User: How can a binder grip a surface where greasy side chains lie among charged ones? My target is phosphoglycerate kinase from Stenotrophomonas, possibly just one domain of it, and my binder is a nanobody.

Target: MGLDMFAGKTRKDVVDNTAVPIMEWRKHPDLHGYMQALYASRSGCKDPMKFNKKPLFLSRQDLEDLRQAVLSGQLPKTEGHFFGESLPEEQHFDLIFIDGACRLIDQGWNVFYDSWW

Starting binder: QVQLVESVGGLVQPGDSLRLSCAASGPYADRYFMAWFRQVPGKEREFVSHISPRGRTNYADSVEGRFTISRDSAKRTVYLQMNTLAPEDTAAYYCAAAVIILLDSTEPEGYASWGQGTLVTVSS

Co-folded model of the target and the binder:
Amino acid sequence: MGLDMFAGKTRKDVVDNTAVPIMEWRKHPDLHGYMQALYASRSGCKDPMKFNKKPLFLSRQDLEDLRQAVLSGQLPKTEGHFFGESLPEEQHFDLIFIDGACRLIDQGWNVFYDSWW
Amino acid sequence: QVQLVESVGGLVQPGDSLRLSCAASGPYADRYFMAWFRQVPGKEREFVSHISPRGRTNYADSVEGRFTISRDSAKRTVYLQMNTLAPEDTAAYYCAAAVIILLDSTEPEGYASWGQGTLVTVSS
Repeated sequence: MGLDMFAGKTRKDVVDNTAVPIMEWRKHPDLHGYMQALYASRSGCKDPMKFNKKPLFLSRQDLEDLRQAVLSGQLPKTEGHFFGESLPEEQHFDLIFIDGACRLIDQGWNVFYDSWW
Repeated sequence: QVQLVESVGGLVQPGDSLRLSCAASGPYADRYFMAWFRQVPGKEREFVSHISPRGRTNYADSVEGRFTISRDSAKRTVYLQMNTLAPEDTAAYYCAAAVIILLDSTEPEGYASWGQGTLVTVSS
């Protein structure tokens, strides 16, 4: 129990049973907090509980912005019930995700982040 | 990158069970999607099973209900329990790993690291 995080790809503009999982994270709350803030800015919904189980599609620009935040150590310090703590090693995996997601977008896929908590 | 070593396979009779293991060494082994593939000489590698870092599993239709993939993060090992083996299961079995799956999880080209393979023979 706790923060479950994953990313997926789809050819569609919605997430349904044809979406394909591509990556998982385990208890990386600072990445989750970044994604929640992006979702909130885009949807106008400030309630973090409304982000649970809501896919967030990421554009190429969103991924480049995320890359800069990761490289500069600017992911928000984020807490939550059973979220755990982000470890320094997560930067390596965040960059793998960003590179892979950009490649998928260049190939015509849509990439999304989702979480269960 | 992660290095993968499969257990010794074996020669078994139809209906027997066999458990394969794949030891993963290197940093962050628990972050990898792990998979088993198999190959009959002269044919392409065939997807068998896949397990995510969080334990989410998927199986080829031909093995679902008979084979079980699992992982033990403390031992950095992935297992394939093969029950009710048939001659059609005779193949070289390969362990594979990736941090991110950019292709379909059933496609061998999506996996970055591979074991050397181990032979399982089910006599007819």

Expert: It has to cover nonpolar surface without stranding charges away from water or a partner. Here that surface spans strands, including target Ile22, Met23 and Glu24, and a helical stretch, including target Glu90, Phe93 and Ile96. All structures and outcomes here come from computation rather than experiment. Numbering runs sequentially along each chain, with no antibody scheme.

User: True or false: Arg31Leu is predicted to weaken binding.

Expert: True, predicted binding becomes far weaker. Binder Arg31, in CDR1, forms a salt bridge with target Glu90 and rests against target Phe93. With leucine, the binder cannot be placed reliably. Arginine probably suits this spot because it offers both a charge and a long stem for packing.

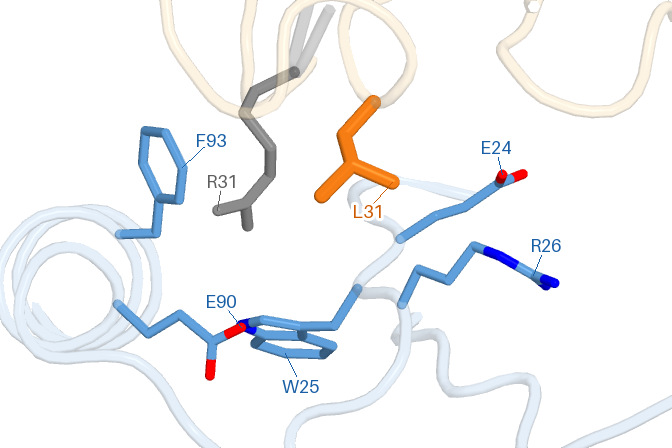
Arg31Leu near target Glu90 and Phe93, with the old side chain gray, the new one orange and target residues blue. In every panel, a dashed line is a polar contact in that particular model; the discussion ignores those that don't recur across predictions.

User: Is Tyr28Ile expected to enhance or reduce affinity?

Expert: It is expected to do neither. In CDR1, isoleucine keeps tyrosine's contacts with target Glu89 and Phe93 and adds Glu90, while binder Arg31 picks up target Trp25 and the Arg26 backbone. The added contacts bring no clear benefit, so the starting design remains the running best.

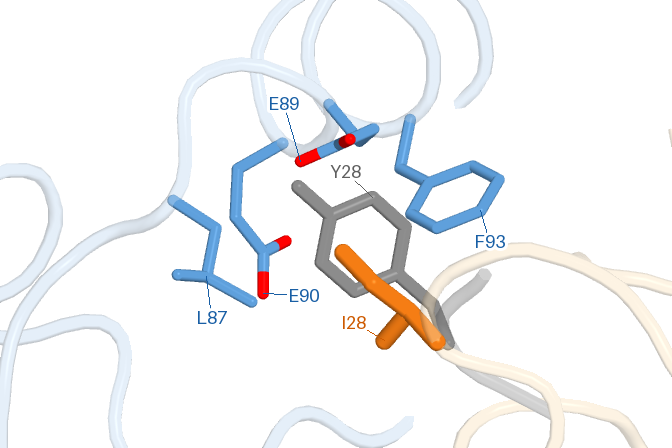
Tyr28Ile near target Glu89, Glu90 and Phe93, with the old binder overlaid on the new pose.

User: Up, down or flat: predicted binding after Ile101Leu?

Expert: Up, and the mutation is carried forward. Either residue at this CDR3 position makes a backbone-to-backbone hydrogen bond with target Ile22. Binder Arg56 actually loses its contact with target Pro21 and its salt bridge to Glu24, so the contacts do not explain the gain.

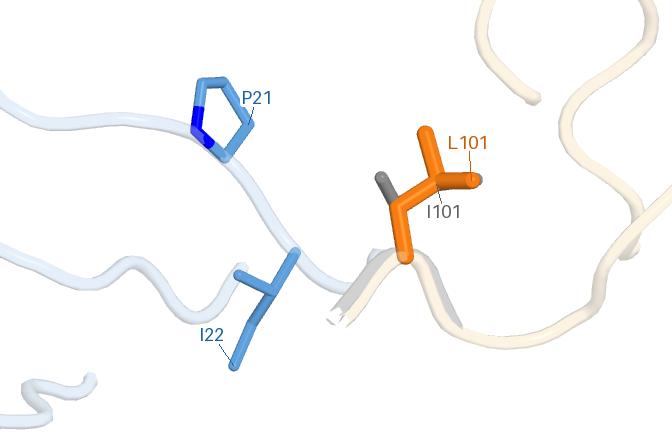
Ile101Leu beside target Pro21 and Ile22.

User: Tell me whether the Leu102Tyr variant gains or loses predicted affinity.

Expert: It loses predicted affinity. Binder Leu102, in CDR3, lies against target Gly100 and Leu104 and makes a backbone hydrogen bond to target Lys9. Tyrosine keeps all this and also reaches target Arg103. The helix surface around the glycine may suit a compact aliphatic group better than a long, polar-tipped ring.

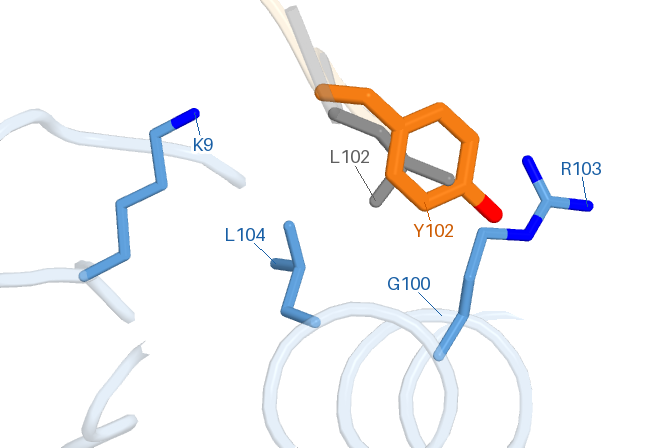
Leu102Tyr among target Lys9, Gly100, Arg103 and Leu104.

User: Is modelled binding lost with Arg54Leu?

Expert: No, modelled binding improves, and Leu54 joins Leu101 in the running best. Binder Arg54, in CDR2, touches target Asp4, Phe6 and Glu24, with a salt bridge and a backbone hydrogen bond to Glu24. Leucine keeps that hydrogen bond and sits against target Asp4, Glu24 and Arg26, while binder Arg56 regains its bridge to Glu24. Perhaps one arginine satisfies that glutamate, and a neutral neighbour fits better near target Arg26.

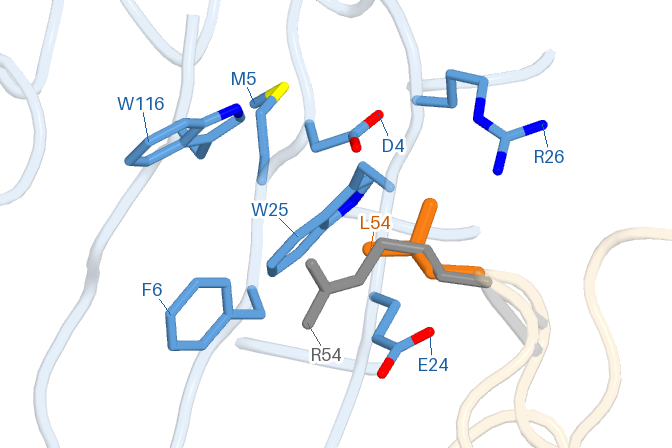
Arg54Leu near target Asp4, Phe6, Glu24 and Arg26.

User: How should Leu54Lys+Ile100Val+Asp104Thr rank against the running best?

Expert: Far below it in predicted binding. The mutations put a charge back at binder position 54, shorten CDR3's Ile100, which covers target Ile22, Met23 and Ile96, and replace binder Asp104, which grazes target Lys9. No dependable complex emerges, and the blame cannot be divided among them.

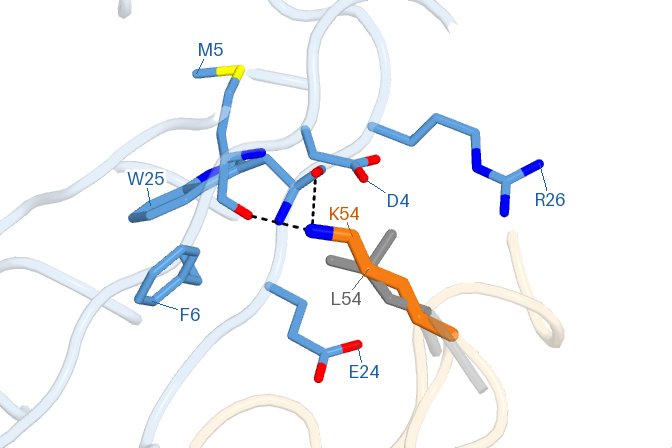
Leu54Lys near target Asp4, Glu24 and Arg26.

User: True or false: Leu54Gly weakens predicted binding.

Expert: True, it is predicted to be weaker. Glycine retains the backbone hydrogen bond to target Glu24 but gives up leucine's packing. Binder Phe33 and Ser52 also lose hold of that glutamate, and binder Val99 leaves target Ile96. This suggests that the leucine side chain helps seat the surrounding interface.

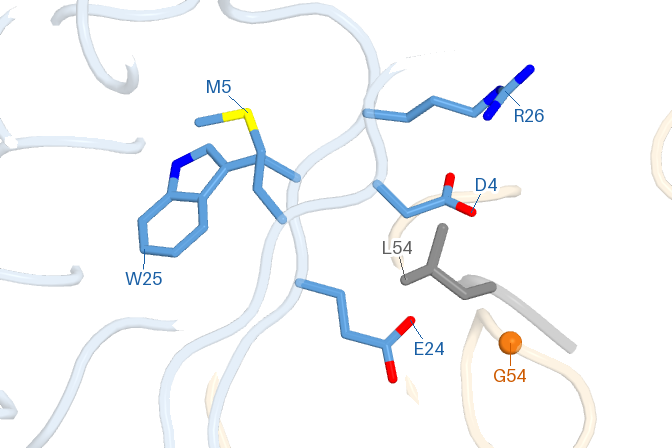
Leu54Gly beside target Asp4, Glu24 and Arg26.

User: Is Arg31Ser+Pro53Val+Leu54Met expected to enhance or reduce affinity?

Expert: It is expected to reduce it. Binder Ser31 lacks the salt bridge to target Glu90 and only brushes Phe93, which binder Tyr32 now contacts. In CDR2, Val53 keeps proline's contact with target Glu24, adding a backbone hydrogen bond to it and contact with Arg26, while Met54 spreads over target Asp4, Met5 and Phe6. The missing bridge is a plausible cause, given the Arg31Leu result, but this step does not isolate it.

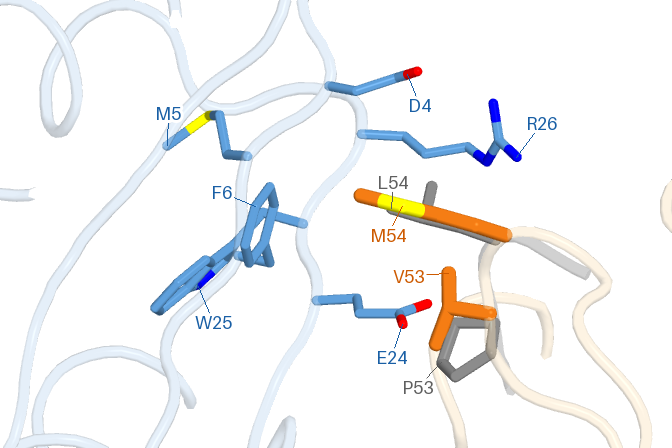
Leu54Met and Pro53Val near target Asp4, Met5, Phe6, Glu24 and Arg26.

User: Up, down or flat: computed binding after Leu54Met+Ile100Asn+Leu103Ile?

Expert: Far down. Binder Asn100 only skims target Ile22, Met23 and Ile96, where isoleucine nestles, and binder Phe33 and Val99 lose contacts on the same patch. Binder Met54 keeps leucine's partners and adds target Phe6, while position 103 loses a faint touch on target Lys9. A polar amide facing greasy side chains is the likeliest problem, though the other mutations may contribute.

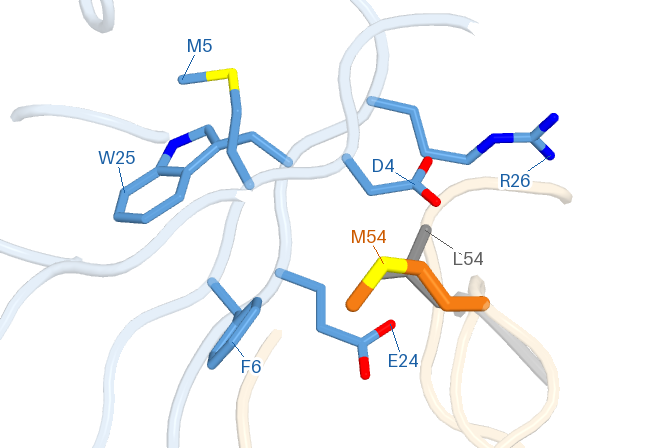
Leu54Met beside target Asp4, Phe6, Glu24 and Arg26.

User: Tell me whether Ala112Asp gains or loses affinity in the predictions.

Expert: Neither; predicted affinity is about the same. This CDR3 position has no lasting contact with the target as alanine or aspartate, so the new charge presumably goes unfelt. The mutation is not kept.

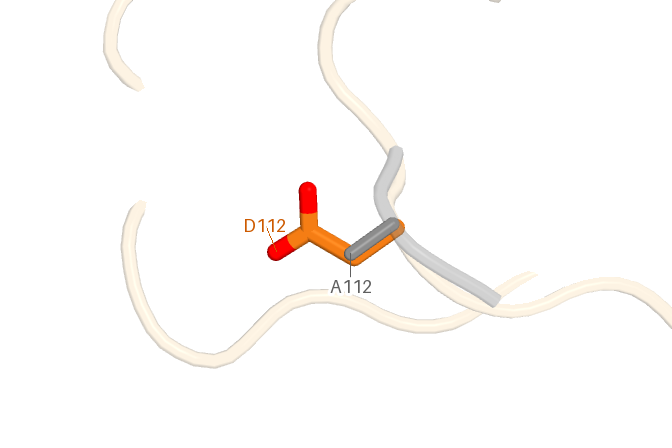
Ala112Asp, with no target residue close enough to draw.

User: Is predicted binding lost with Met34Val?

Expert: No, it is predicted to be preserved. Although this CDR1 residue follows binder Phe33, which touches the target, neither methionine nor valine makes a stable contact itself. The running best stays as it is.

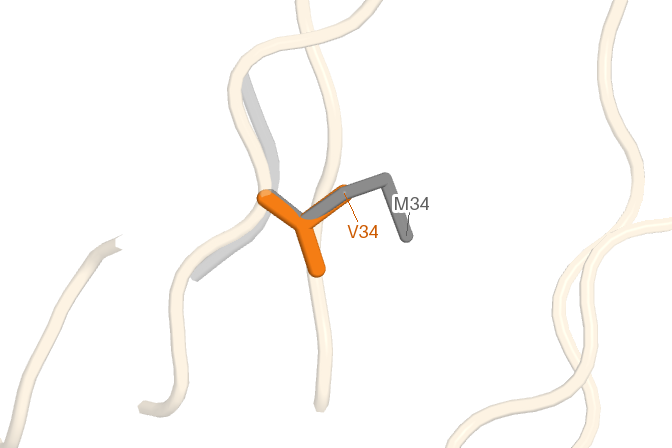
Met34Val, with no target residue within drawing range.

User: How should Glu109Arg rank against the running best?

Expert: About level in modelled binding, so it is not adopted. Reversing a charge can matter greatly at an interface, but neither side chain at this CDR3 position steadily engages the target.

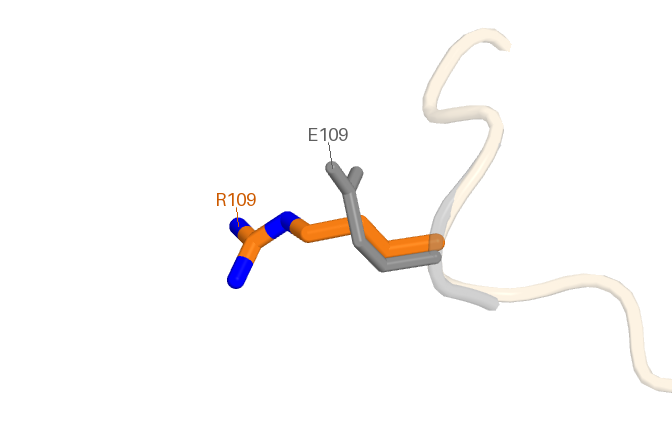
Glu109Arg, with no target residue near enough to show.

User: True or false: Leu54Pro makes a weaker binder in the predictions.

Expert: True, and the predicted loss is large. Proline hardly reaches target Glu24, and leucine's packing and backbone hydrogen bond are gone. Binder Phe33, Ser52 and Arg56 all lose their interactions with that glutamate too. Proline has no backbone NH to donate and restricts the loop's shape, which may be why it costs more than glycine.

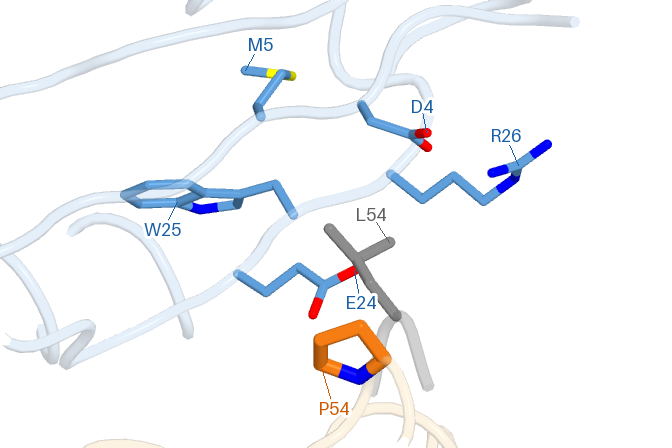
Leu54Pro near target Asp4, Glu24 and Arg26.

User: Is Tyr28His+Leu54Val+Leu102Arg expected to enhance or reduce affinity?

Expert: It is expected to reduce it sharply. Binder His28 keeps tyrosine's partners, but Val54 no longer reaches target Asp4 or Arg26. Binder Arg102 retains leucine's contacts while bringing its positive charge close to target Arg103. Repulsion and thinner packing could both contribute.

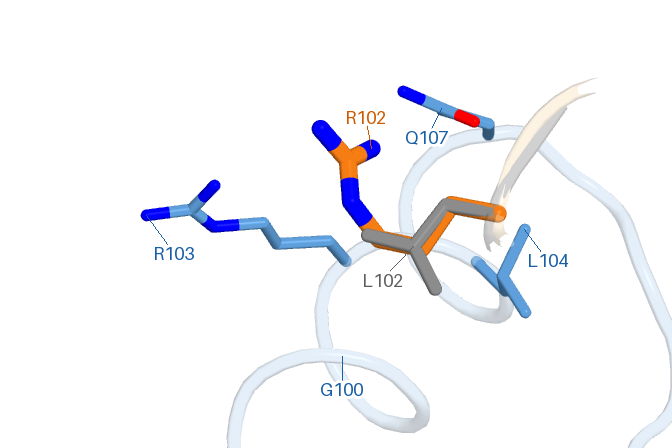
Leu102Arg beside target Gly100, Arg103, Leu104 and Gln107.

User: Up, down or flat: predicted binding after Phe33His?

Expert: Flat. Binder Phe33, in CDR1, lies across target Ile22, Met23 and Glu24, whereas histidine makes a hydrogen bond to the Ile22 backbone. The polar bond seems to compensate for the lost packing, and the running best keeps phenylalanine.

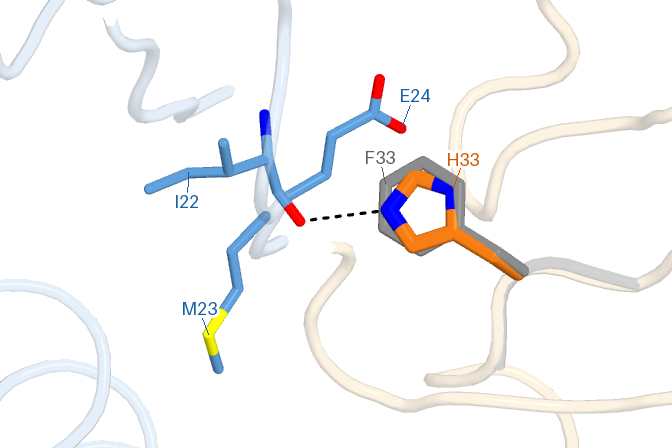
Phe33His beside target Ile22, Met23 and Glu24.

User: Tell me whether Arg31Trp+Arg56Met+Ile100Leu gains or loses computed affinity.

Expert: It loses a great deal of computed affinity. Binder Trp31 spreads over target Trp25, Arg26, His28, Glu90 and Phe93, but cannot form the salt bridge to Glu90. Binder Met56 gives up the bridge to target Glu24. Binder Leu100 keeps isoleucine's partners, though neighbouring Val99 slips off target Met23. Broader packing apparently cannot replace the charge pairs, although no single mutation can be blamed.

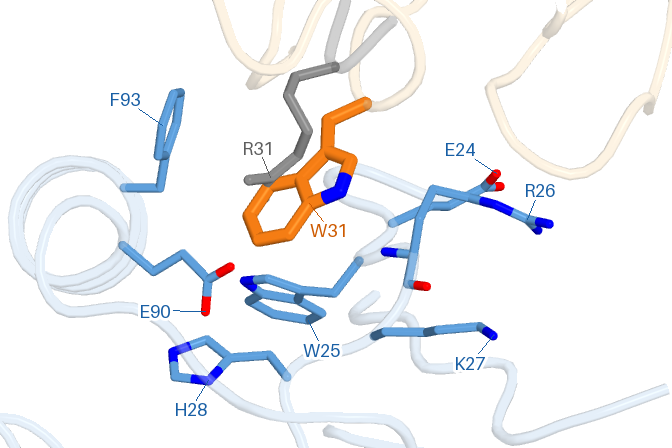
Arg31Trp among target Trp25, Arg26, His28, Glu90 and Phe93.

User: Is predicted binding lost with Tyr28His+Met34Val+Asp104Gly?

Expert: No, predicted binding improves, and all three mutations enter the running best. Binder His28 touches target Glu89 and Phe93 as tyrosine does, and Val34 still has no stable contact. Binder Gly104 grazes target Val20 as well as Lys9. These small differences do not explain the gain. Met34Val alone is neutral, so the benefit may come from the other mutations or from the combination.

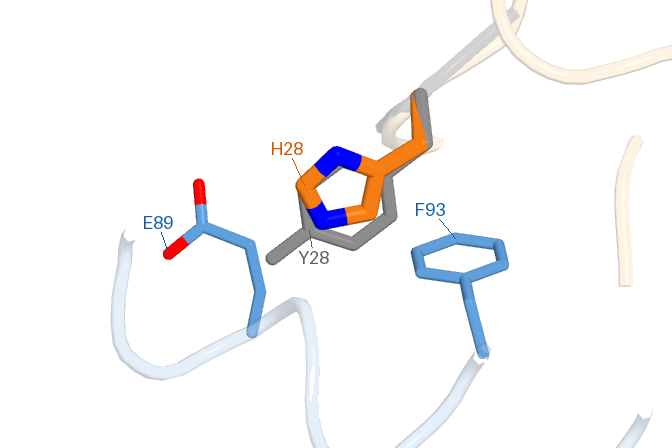
Tyr28His beside target Glu89 and Phe93.

User: Which design is best overall?

Expert: The one carrying Tyr28His+Met34Val+Arg54Leu+Ile101Leu+Asp104Gly. It is predicted to bind far better than the start, with a confidently modelled interface.

Final binder: QVQLVESVGGLVQPGDSLRLSCAASGPHADRYFVAWFRQVPGKEREFVSHISPLGRTNYADSVEGRFTISRDSAKRTVYLQMNTLAPEDTAAYYCAAAVILLLGSTEPEGYASWGQGTLVTVSS

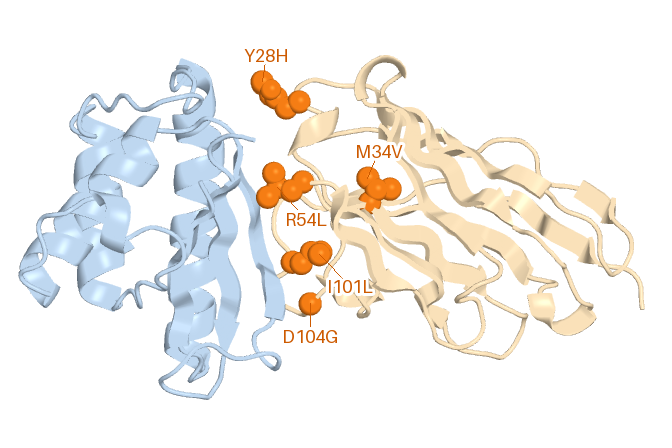
The whole final complex, with the target pale blue, the binder pale orange and side chains that differ from the start as orange spheres.

User: What does this target want from a binder?

Expert: The predictions favor paired charges around a nonpolar patch. Binder Arg31 pairs with target Glu90, while binder Ser52, Arg56 and the backbone at 54 hold target Glu24. Leucine is the best residue tried at 54. In CDR3, aliphatic Val99 and Ile100 cover target Ile22, Met23, Phe93 and Ile96 between them, binder Leu101 bonds to the target's strand backbone, and binder Leu102 fits against the helix. There is latitude at binder position 28, at 33, which accepts histidine, and at the noncontacting positions 34, 109 and 112.

The predictions disfavor leucine at binder position 31, glycine or proline at 54, and tyrosine at 102. Less certainly, since the evidence comes from combined mutations, they argue against a polar residue at binder position 100, removing binder Arg56, or placing a positive charge beside target Arg103.